A histidine was the landmark of this site, fittingly for a target that is an HPt (histidine phosphotransfer) domain-containing protein from Carboxylicivirga. The binder was a 91-residue minibinder. All structures and binding outcomes here were computed, and none was tested experimentally.

Target sequence: MDVKNIFIKETSDNLAVLEQELVALVQPSKRALEIVIRTMHNIKGTAPMVGYNTLPIIAQPIEKAYNKALSSGEDIDHTMVDKTIHAVSILKDLLISEEAHTPQTKEEQKVLVDYFNSING

Starting binder: SLPLSEEDEERARKIREAGEELIETLAKEKGQESPAFKAAIRNFVEDIIRTGSFEEALEKLRRQVANMDKDYRKSLLEGVEEYREKLKKIN

Folding the sequences together gives this model.
């Protein structure tokens, strides 16, 4: 059974759904927050098993930030949504292409991770 | 090659059944319902059956999860240890 191909397909599908949920709303719904959390949780847990060691680095702080927002009931501003959509774009690229690990992509990753870590405290 | 004996087929069935229980327990406790994660655990189970060696399968699994989130990995390996104890009763 080819676990990596299963992971790529499921993660691509989940990222596409997540992106649609975030773009469609002025304020993300509870359902949208839960989809973000579940998707990032699955990446964090499964990606290393199939050799994706960079994906969890991006997914973990996003999962934490959205869990905090869900549990606190605080509104999510447009900056956080925009950063999440940007992170989804990077995750999609890293998922499909080994050559997506460019200096530019690494810098974008660092900026996104730093942003979510600042929210997480 | 010849088919497995009825005893070997029954043993394999019990090993797989216990493996599905492990998958379901991890899914419920960690909310991990990823098809890819389940497939990875099923491959671990089939490695045990194919090689006859829990320790060889475990060594491969440990390499696969070496970079997994620490808490997630701890839960998985604790579940795998409980699974080992169940397999000892399948003789």
């Amino acid at each position: 059974m080819d676990v990596k191909n299963i992971f790529i397909k499921e993660t691509s599908d989940n990222l596409a759904v997540l992106e649609q949920e975030l773009v469609a709303l002025v304020q993300p719904s509870k359902r949208a927050l839960e989809i973000v959390i579940r998707t990032m949780h699955n990446i964090k847990g499964t990606a290393p098993m199939v050799g994706y060691n960079t994906l969890p680095i991006i997914a973990q702080p996003i999962e934490k930030a959205y869990n905090k927002a869900l549990s606190s009931g605080e509104d999510i501003d447009h900056t956080m949504v925009d950063k999440t959509i940007h992170a989804v774009s990077i995750l999609k690229d890293l998922l499909i292409s080994e050559e997506a690990h460019t200096p530019q992509t690494k810098e974008e990753q660092k900026v996104l991770v730093d942003y979510f870590n600042s929210i997480n405290g | 090659s010849l088919p497995l004996s009825e005893e070997d087929e029954e043993r394999a069935r019990k090993i797989r059944e216990a493996g599905e229980e492990l998958i379901e327990t991890l899914a419920k406790e960690k909310g991990q319902e990823s098809p890819a994660f389940k497939a990875a655990i099923r491959n671990f189970v089939e490695d045990i059956i194919r090689t006859g060696s829990f320790e060889e399968a475990l060594e491969k699994l440990r390499r696969q999860v070496a970079n997994m989130d620490k808490d997630y990995r701890k839960s998985l390996l604790e579940g795998v240890e409980e699974y080992r104890e169940k397999l000892k009763k399948i003789n």

That histidine, H41, lay on a helical stretch of the target running to M49, and the rest of the site came from the target's N-terminal residues. Each variant was built on the baseline, meaning the best design up to that point.

## Variant 1: A36W

Binder A36, in helix 2, rested against target I6 and F7, with its backbone hydrogen-bonded to target E10. Following A36W, the target was predicted to be bound far worse than by the baseline. No reliable binding mode emerged, probably because an indole ring could not fit where a methyl group had sat.

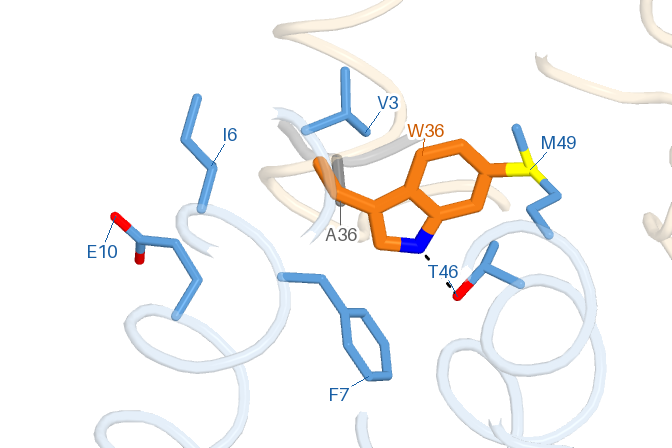
A36W near target I6, F7 and E10, with the old side chain gray, the new one orange and target residues blue. Each close-up shows one of several predicted models, with close polar atoms joined by dashes; the description keeps to bonds found in a majority of the models.

## Variant 2: A39Y/M68V

Binder A39 touched target M1, while binder M68, in a loop, touched target M49. With A39Y/M68V, predicted binding fell sharply. The complex could not be modelled with confidence, and either the bulky tyrosine or the shorter, branched valine might have been responsible.

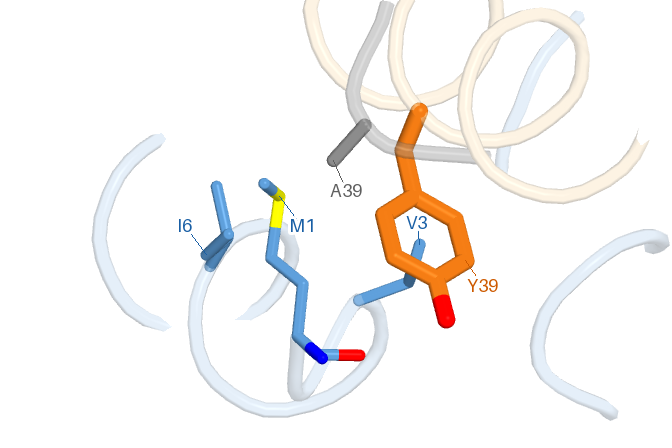
A39Y, overlaid on the baseline pose, near target M1, V3 and I6.

## Variant 3: M68Q

This time the binder's M68, with its contact to target M49, was changed alone. Applied to the baseline, M68Q strongly disfavored binding in the prediction, leaving no trustworthy pose. Glutamine is about as long as methionine, so its polar amide probably suited this nonpolar patch poorly.

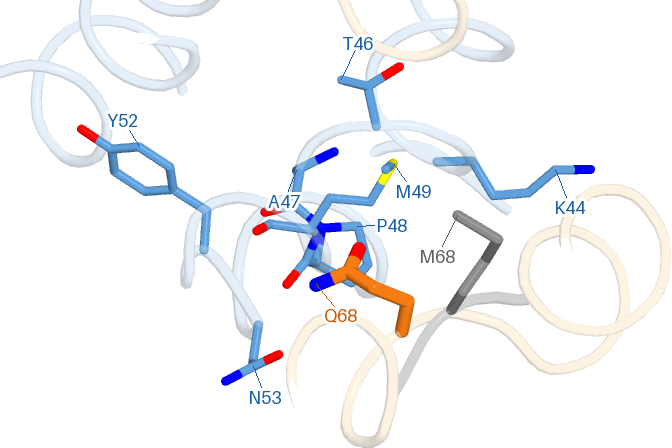
M68Q, overlaid on the baseline pose, near target T46, P48 and M49.

## Variant 4: P35E

Binder P35, at the start of helix 2, leaned on target E10. When P35E was introduced, predicted binding improved, and the variant became the baseline. E35 kept that contact and added a backbone hydrogen bond to E10, while binder F37 reached target T46. Proline lacks a backbone NH, so replacing it likely supplied a donor for the target's carboxylate, enough to outweigh bringing two acids together.

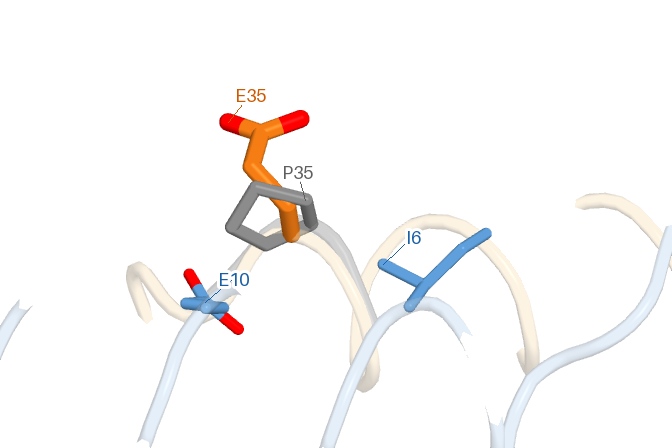
P35E beside target I6 and E10.

## Variant 5: N67V/M68I

Binder N67 only grazed target P48 and N53, and binder M68 now lay against target G45 and M49. For this binder, N67V/M68I was predicted to hinder binding. V67 settled against P48, but I68 kept only M49, and binder A36 lost target I6. Branched isoleucine may have followed the surface less well than flexible methionine, though the two mutations were not separated.

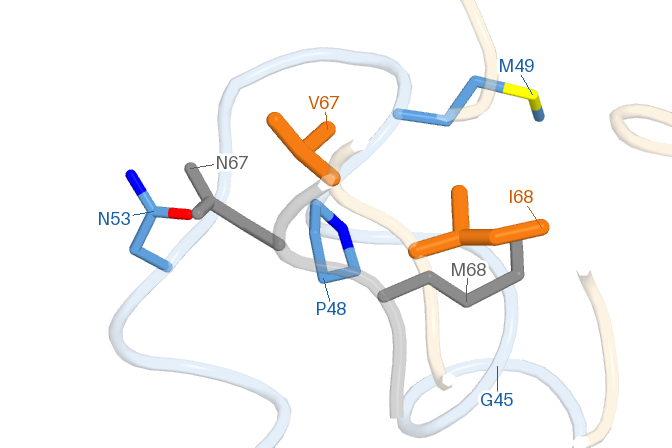
N67V/M68I near target G45, P48, M49 and N53.

## Variant 6: E33D/E35K

Binder E33 formed a salt bridge with target R38, and binder E35 held target E10 through packing and its backbone. Following E33D/E35K, the target was expected to be bound better than by the baseline, so both mutations were kept.

D33 retained the salt bridge and added a hydrogen bond to target N42, while K35 made the same contacts as E35. Binder D69 gained target G45, although binder S34 lost its hydrogen bond to E10 and binder A36 lost target I6. The new bond may have helped, as may a positive charge near E10, but neither mutation was tried alone.

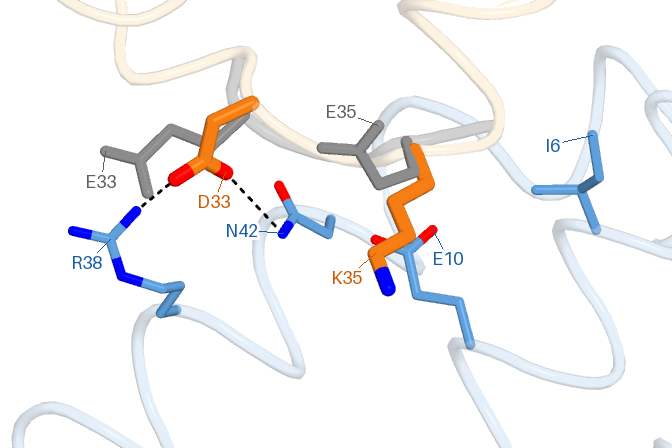
E33D/E35K near target E10, R38 and N42.

## Variant 7: Y72W

Binder Y72, in helix 4, covered target H41, G45 and T46 and hydrogen-bonded to target N42. With Y72W, computed binding went up, and this became the baseline. W72 traded the hydrogen bond for packing against N42 and kept the other contacts. Binder D33 now bonded to N42 through its backbone, binder A40 gained target V3, and binder M68 left target M49. Having no side chain, G45 leaves a flat patch on the target helix, which the broader ring probably covered better.

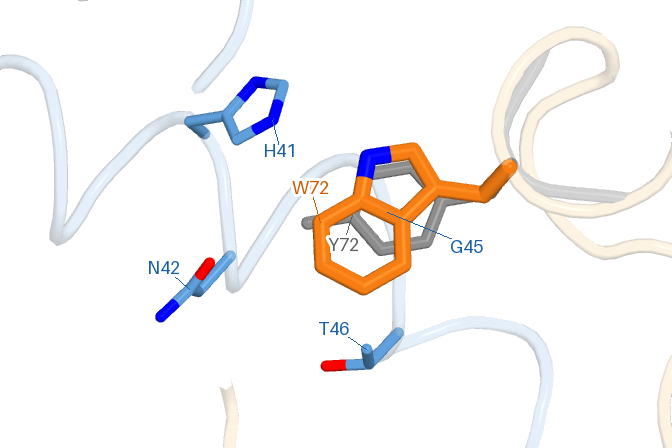
Y72W against target H41, N42, G45 and T46.

## Variant 8: S34N

Binder S34 sat in a loop against target N42. Applied to the baseline, S34N disfavored binding in the model. N34 hydrogen-bonded to target E10 and touched target T46, but it left N42, and binder D33 lost its backbone bond there too. The loop's hold on N42 was apparently worth more than another bond to E10.

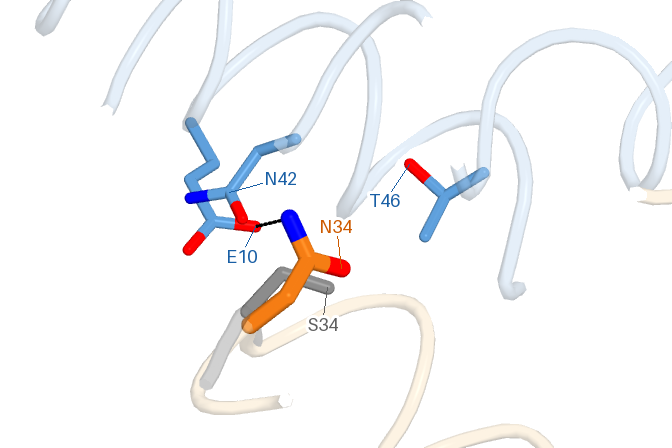
S34N among target E10, N42 and T46.

## Variant 9: A36M/W72H

Binder A36 touched target F7 and bonded to target E10 through its backbone, while binder W72 spanned target H41, N42, G45 and T46. When A36M/W72H was introduced, predicted binding declined steeply. M36 added target V3, T46 and M49, but binder A40 lost V3 and M49, and binder D33 lost its bond to N42. H72 hydrogen-bonded to H41 and otherwise touched only G45. Crowding by methionine, the smaller ring, or both could explain the drop.

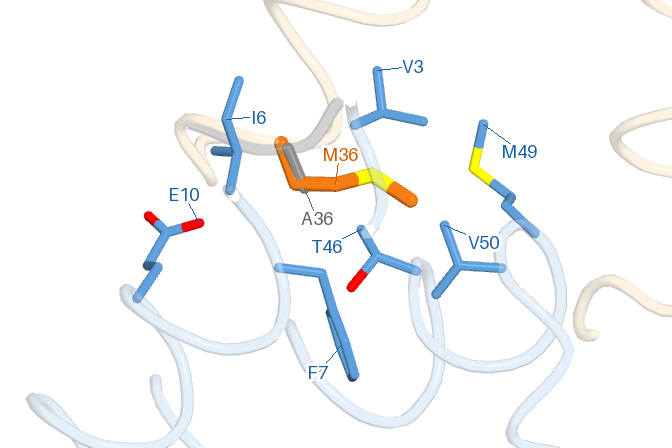
A36M near target V3, F7, T46 and M49.

## Variant 10: A36P/N43Q

Binder A36 had its contacts with target F7 and E10, and binder N43 lay against target M1, hydrogen-bonding to its backbone. For this binder, A36P/N43Q was predicted to hinder binding severely. P36 touched target I6 and F7 but, having no NH, lost the bond to E10. Q43 gave up M1 and merely brushed target V3, while binder F37, A39 and A40 also shed contacts. Each mutation removed a hydrogen bond, so both may have contributed.

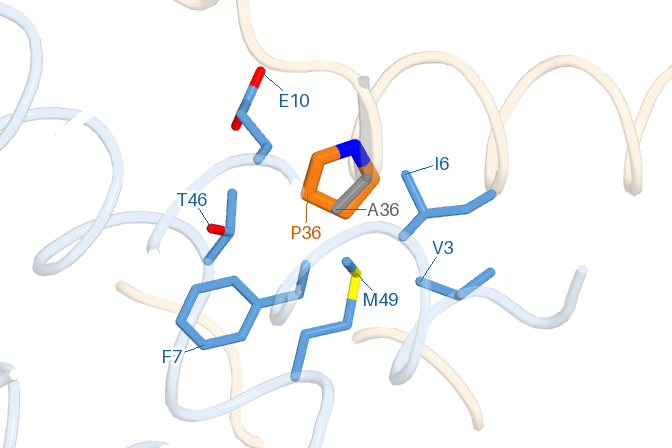
A36P near target I6, F7 and E10.

## Variant 11: D33K/Q64R

Binder D33 bonded to target N42 through its backbone, and binder Q64, in helix 3, touched target M49. Following D33K/Q64R, the target was predicted to be bound far worse than by the baseline. No dependable pose was found. Lysine might have been repelled by target R38, or arginine might have suited nonpolar M49 poorly.

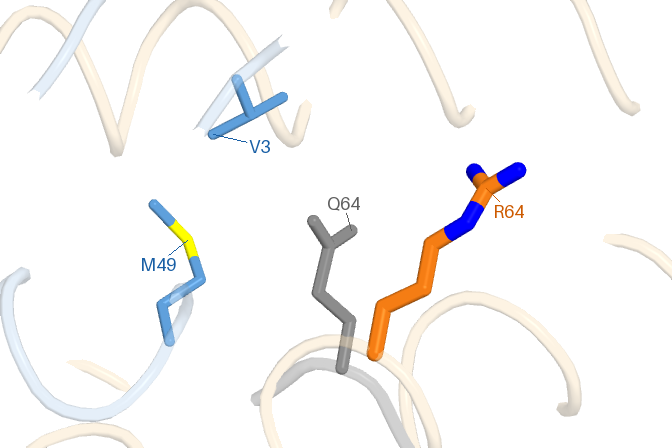
Q64R, overlaid on the baseline pose, near target V3 and M49.

## Variant 12: G31S/A36E

Binder G31, in a loop, made only glancing contact with target H41 and N42, while binder A36 faced target F7 and E10. With G31S/A36E, expected binding dropped a long way, and the binder's placement became uncertain. A larger, acidic side chain between an aromatic ring and another acid was a plausible cause, though serine may also have disturbed the loop.

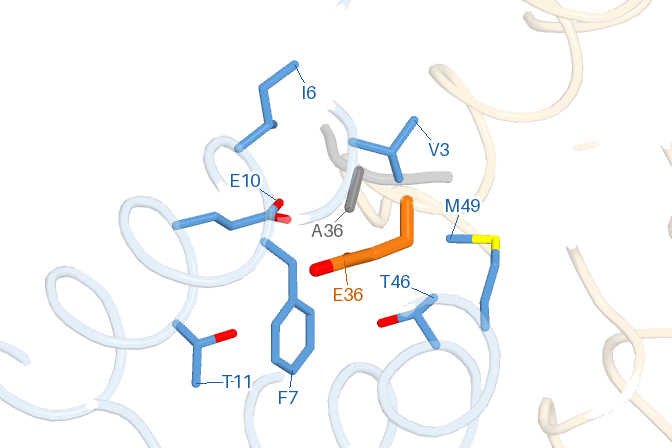
A36E, overlaid on the baseline pose, near target F7, E10 and T46.

## Variant 13: G31E/A36I

The same binder pair changed here, G31 at the fringe of target H41 and N42, and A36 against target F7 and E10. Applied to the baseline, G31E/A36I heavily disfavored predicted binding. E31 made backbone hydrogen bonds to target R38 and H41, and I36 reached target V3, F7, T46, M49 and V50. However, the bond from position 36 to E10 disappeared, and binder F37, A39 and A40 lost contacts. Isoleucine may have wedged helix 2 away from the target.

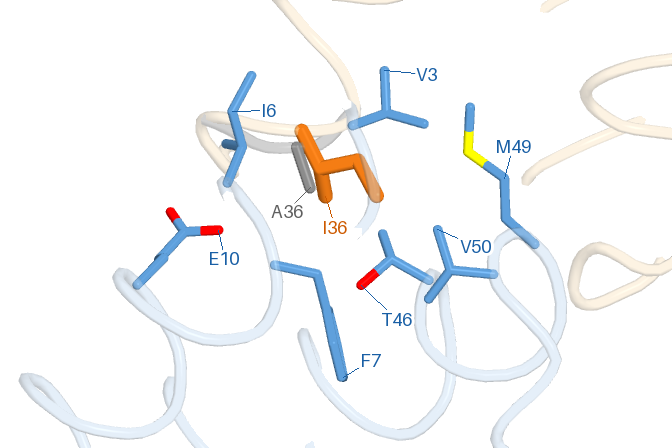
A36I among target V3, F7, T46, M49 and V50.

## Variant 14: K35P/A36I

Binder K35 and A36 both hydrogen-bonded to target E10 through their backbones, with K35 also resting on E10 and A36 on target F7. When K35P/A36I was introduced, modelled binding declined greatly, and no credible complex formed. Proline removed one donor and isoleucine may have displaced the other, although their effects were not isolated.

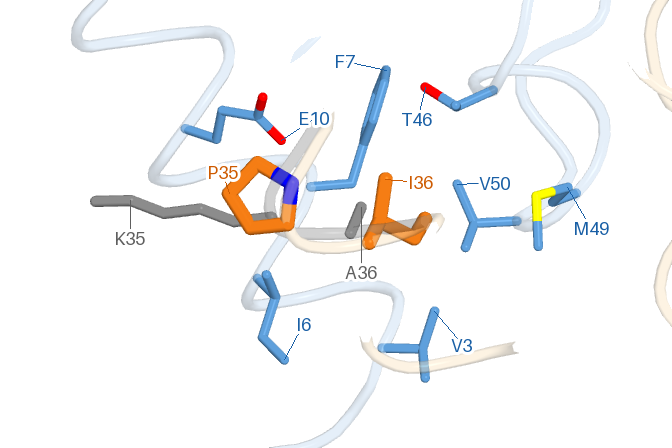
K35P/A36I near target I6, F7 and E10.

## Variant 15: F37Q/A40G

Binder F37 touched target T46, and binder A40 nestled against target V3 and M49. For this binder, F37Q/A40G was predicted to hinder binding badly. Both new residues only skimmed the target, and binder N43, Q64 and M68 lost packing against target M1, M49 and T46, respectively. The pair removed nonpolar surface, and glycine may also have loosened the helix.

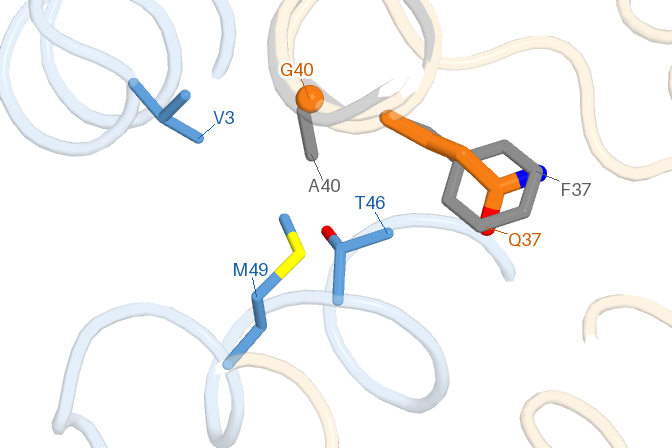
F37Q/A40G near target V3, T46 and M49.

## Variant 16: M68Y

Binder M68 lay across target G45 and T46. Following M68Y, the target was expected to be bound far worse than by the baseline. The model gave no convincing pose, suggesting that a rigid ring could not fit where the slender methionine had.

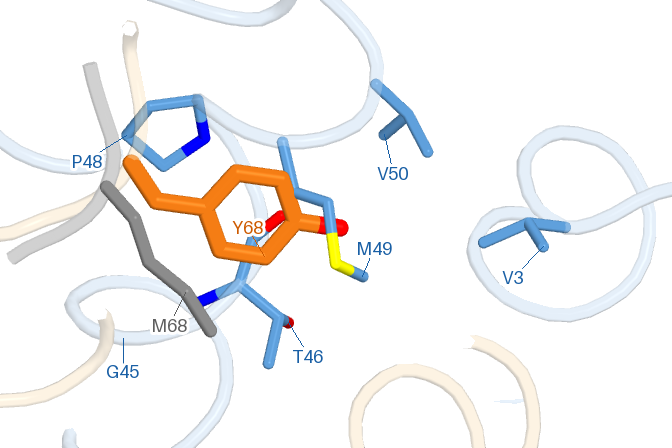
M68Y, overlaid on the baseline pose, near target G45, T46 and M49.

## What this target wants from a binder

The best design was variant 7, carrying E33D/P35K/Y72W relative to the start. It was predicted to bind far better than the starting binder, with a confidently modelled interface.

Final binder: SLPLSEEDEERARKIREAGEELIETLAKEKGQDSKAFKAAIRNFVEDIIRTGSFEEALEKLRRQVANMDKDWRKSLLEGVEEYREKLKKIN

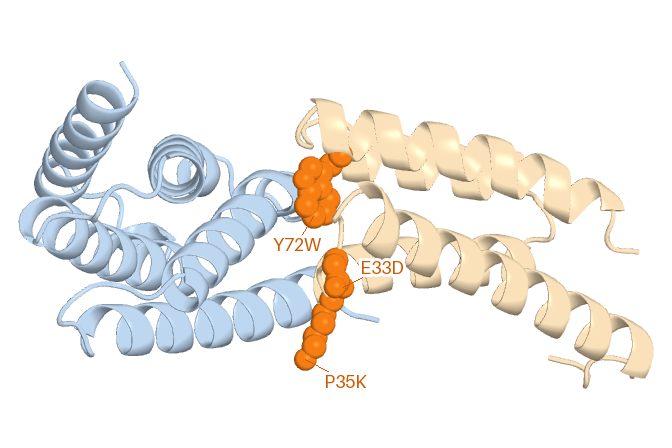
The whole final complex, with the target pale blue, the binder pale orange and the side chains that differ from the start as orange spheres.

The predictions favored a binder helix that began at target E10, with backbone NH groups available at binder positions 35 and 36. They favored a broad aromatic ring at binder 72 over target H41, N42, G45 and T46, a flexible methionine at binder 68, and short polar residues at binder 33 and 34 against target N42. Binder A36 and A40 supplied small nonpolar side chains for target F7, V3 and M49, with binder F37 on target T46 and binder N43 holding target M1. The evidence for positions 33, 37, 40 and 43 came only from paired mutations.

The predictions argued against proline at the start of helix 2, polar or aromatic replacements for binder M68, and extra bulk at binder 36. Every variant that replaced that alanine was predicted to bind far worse, even when the new side chain touched more of the target.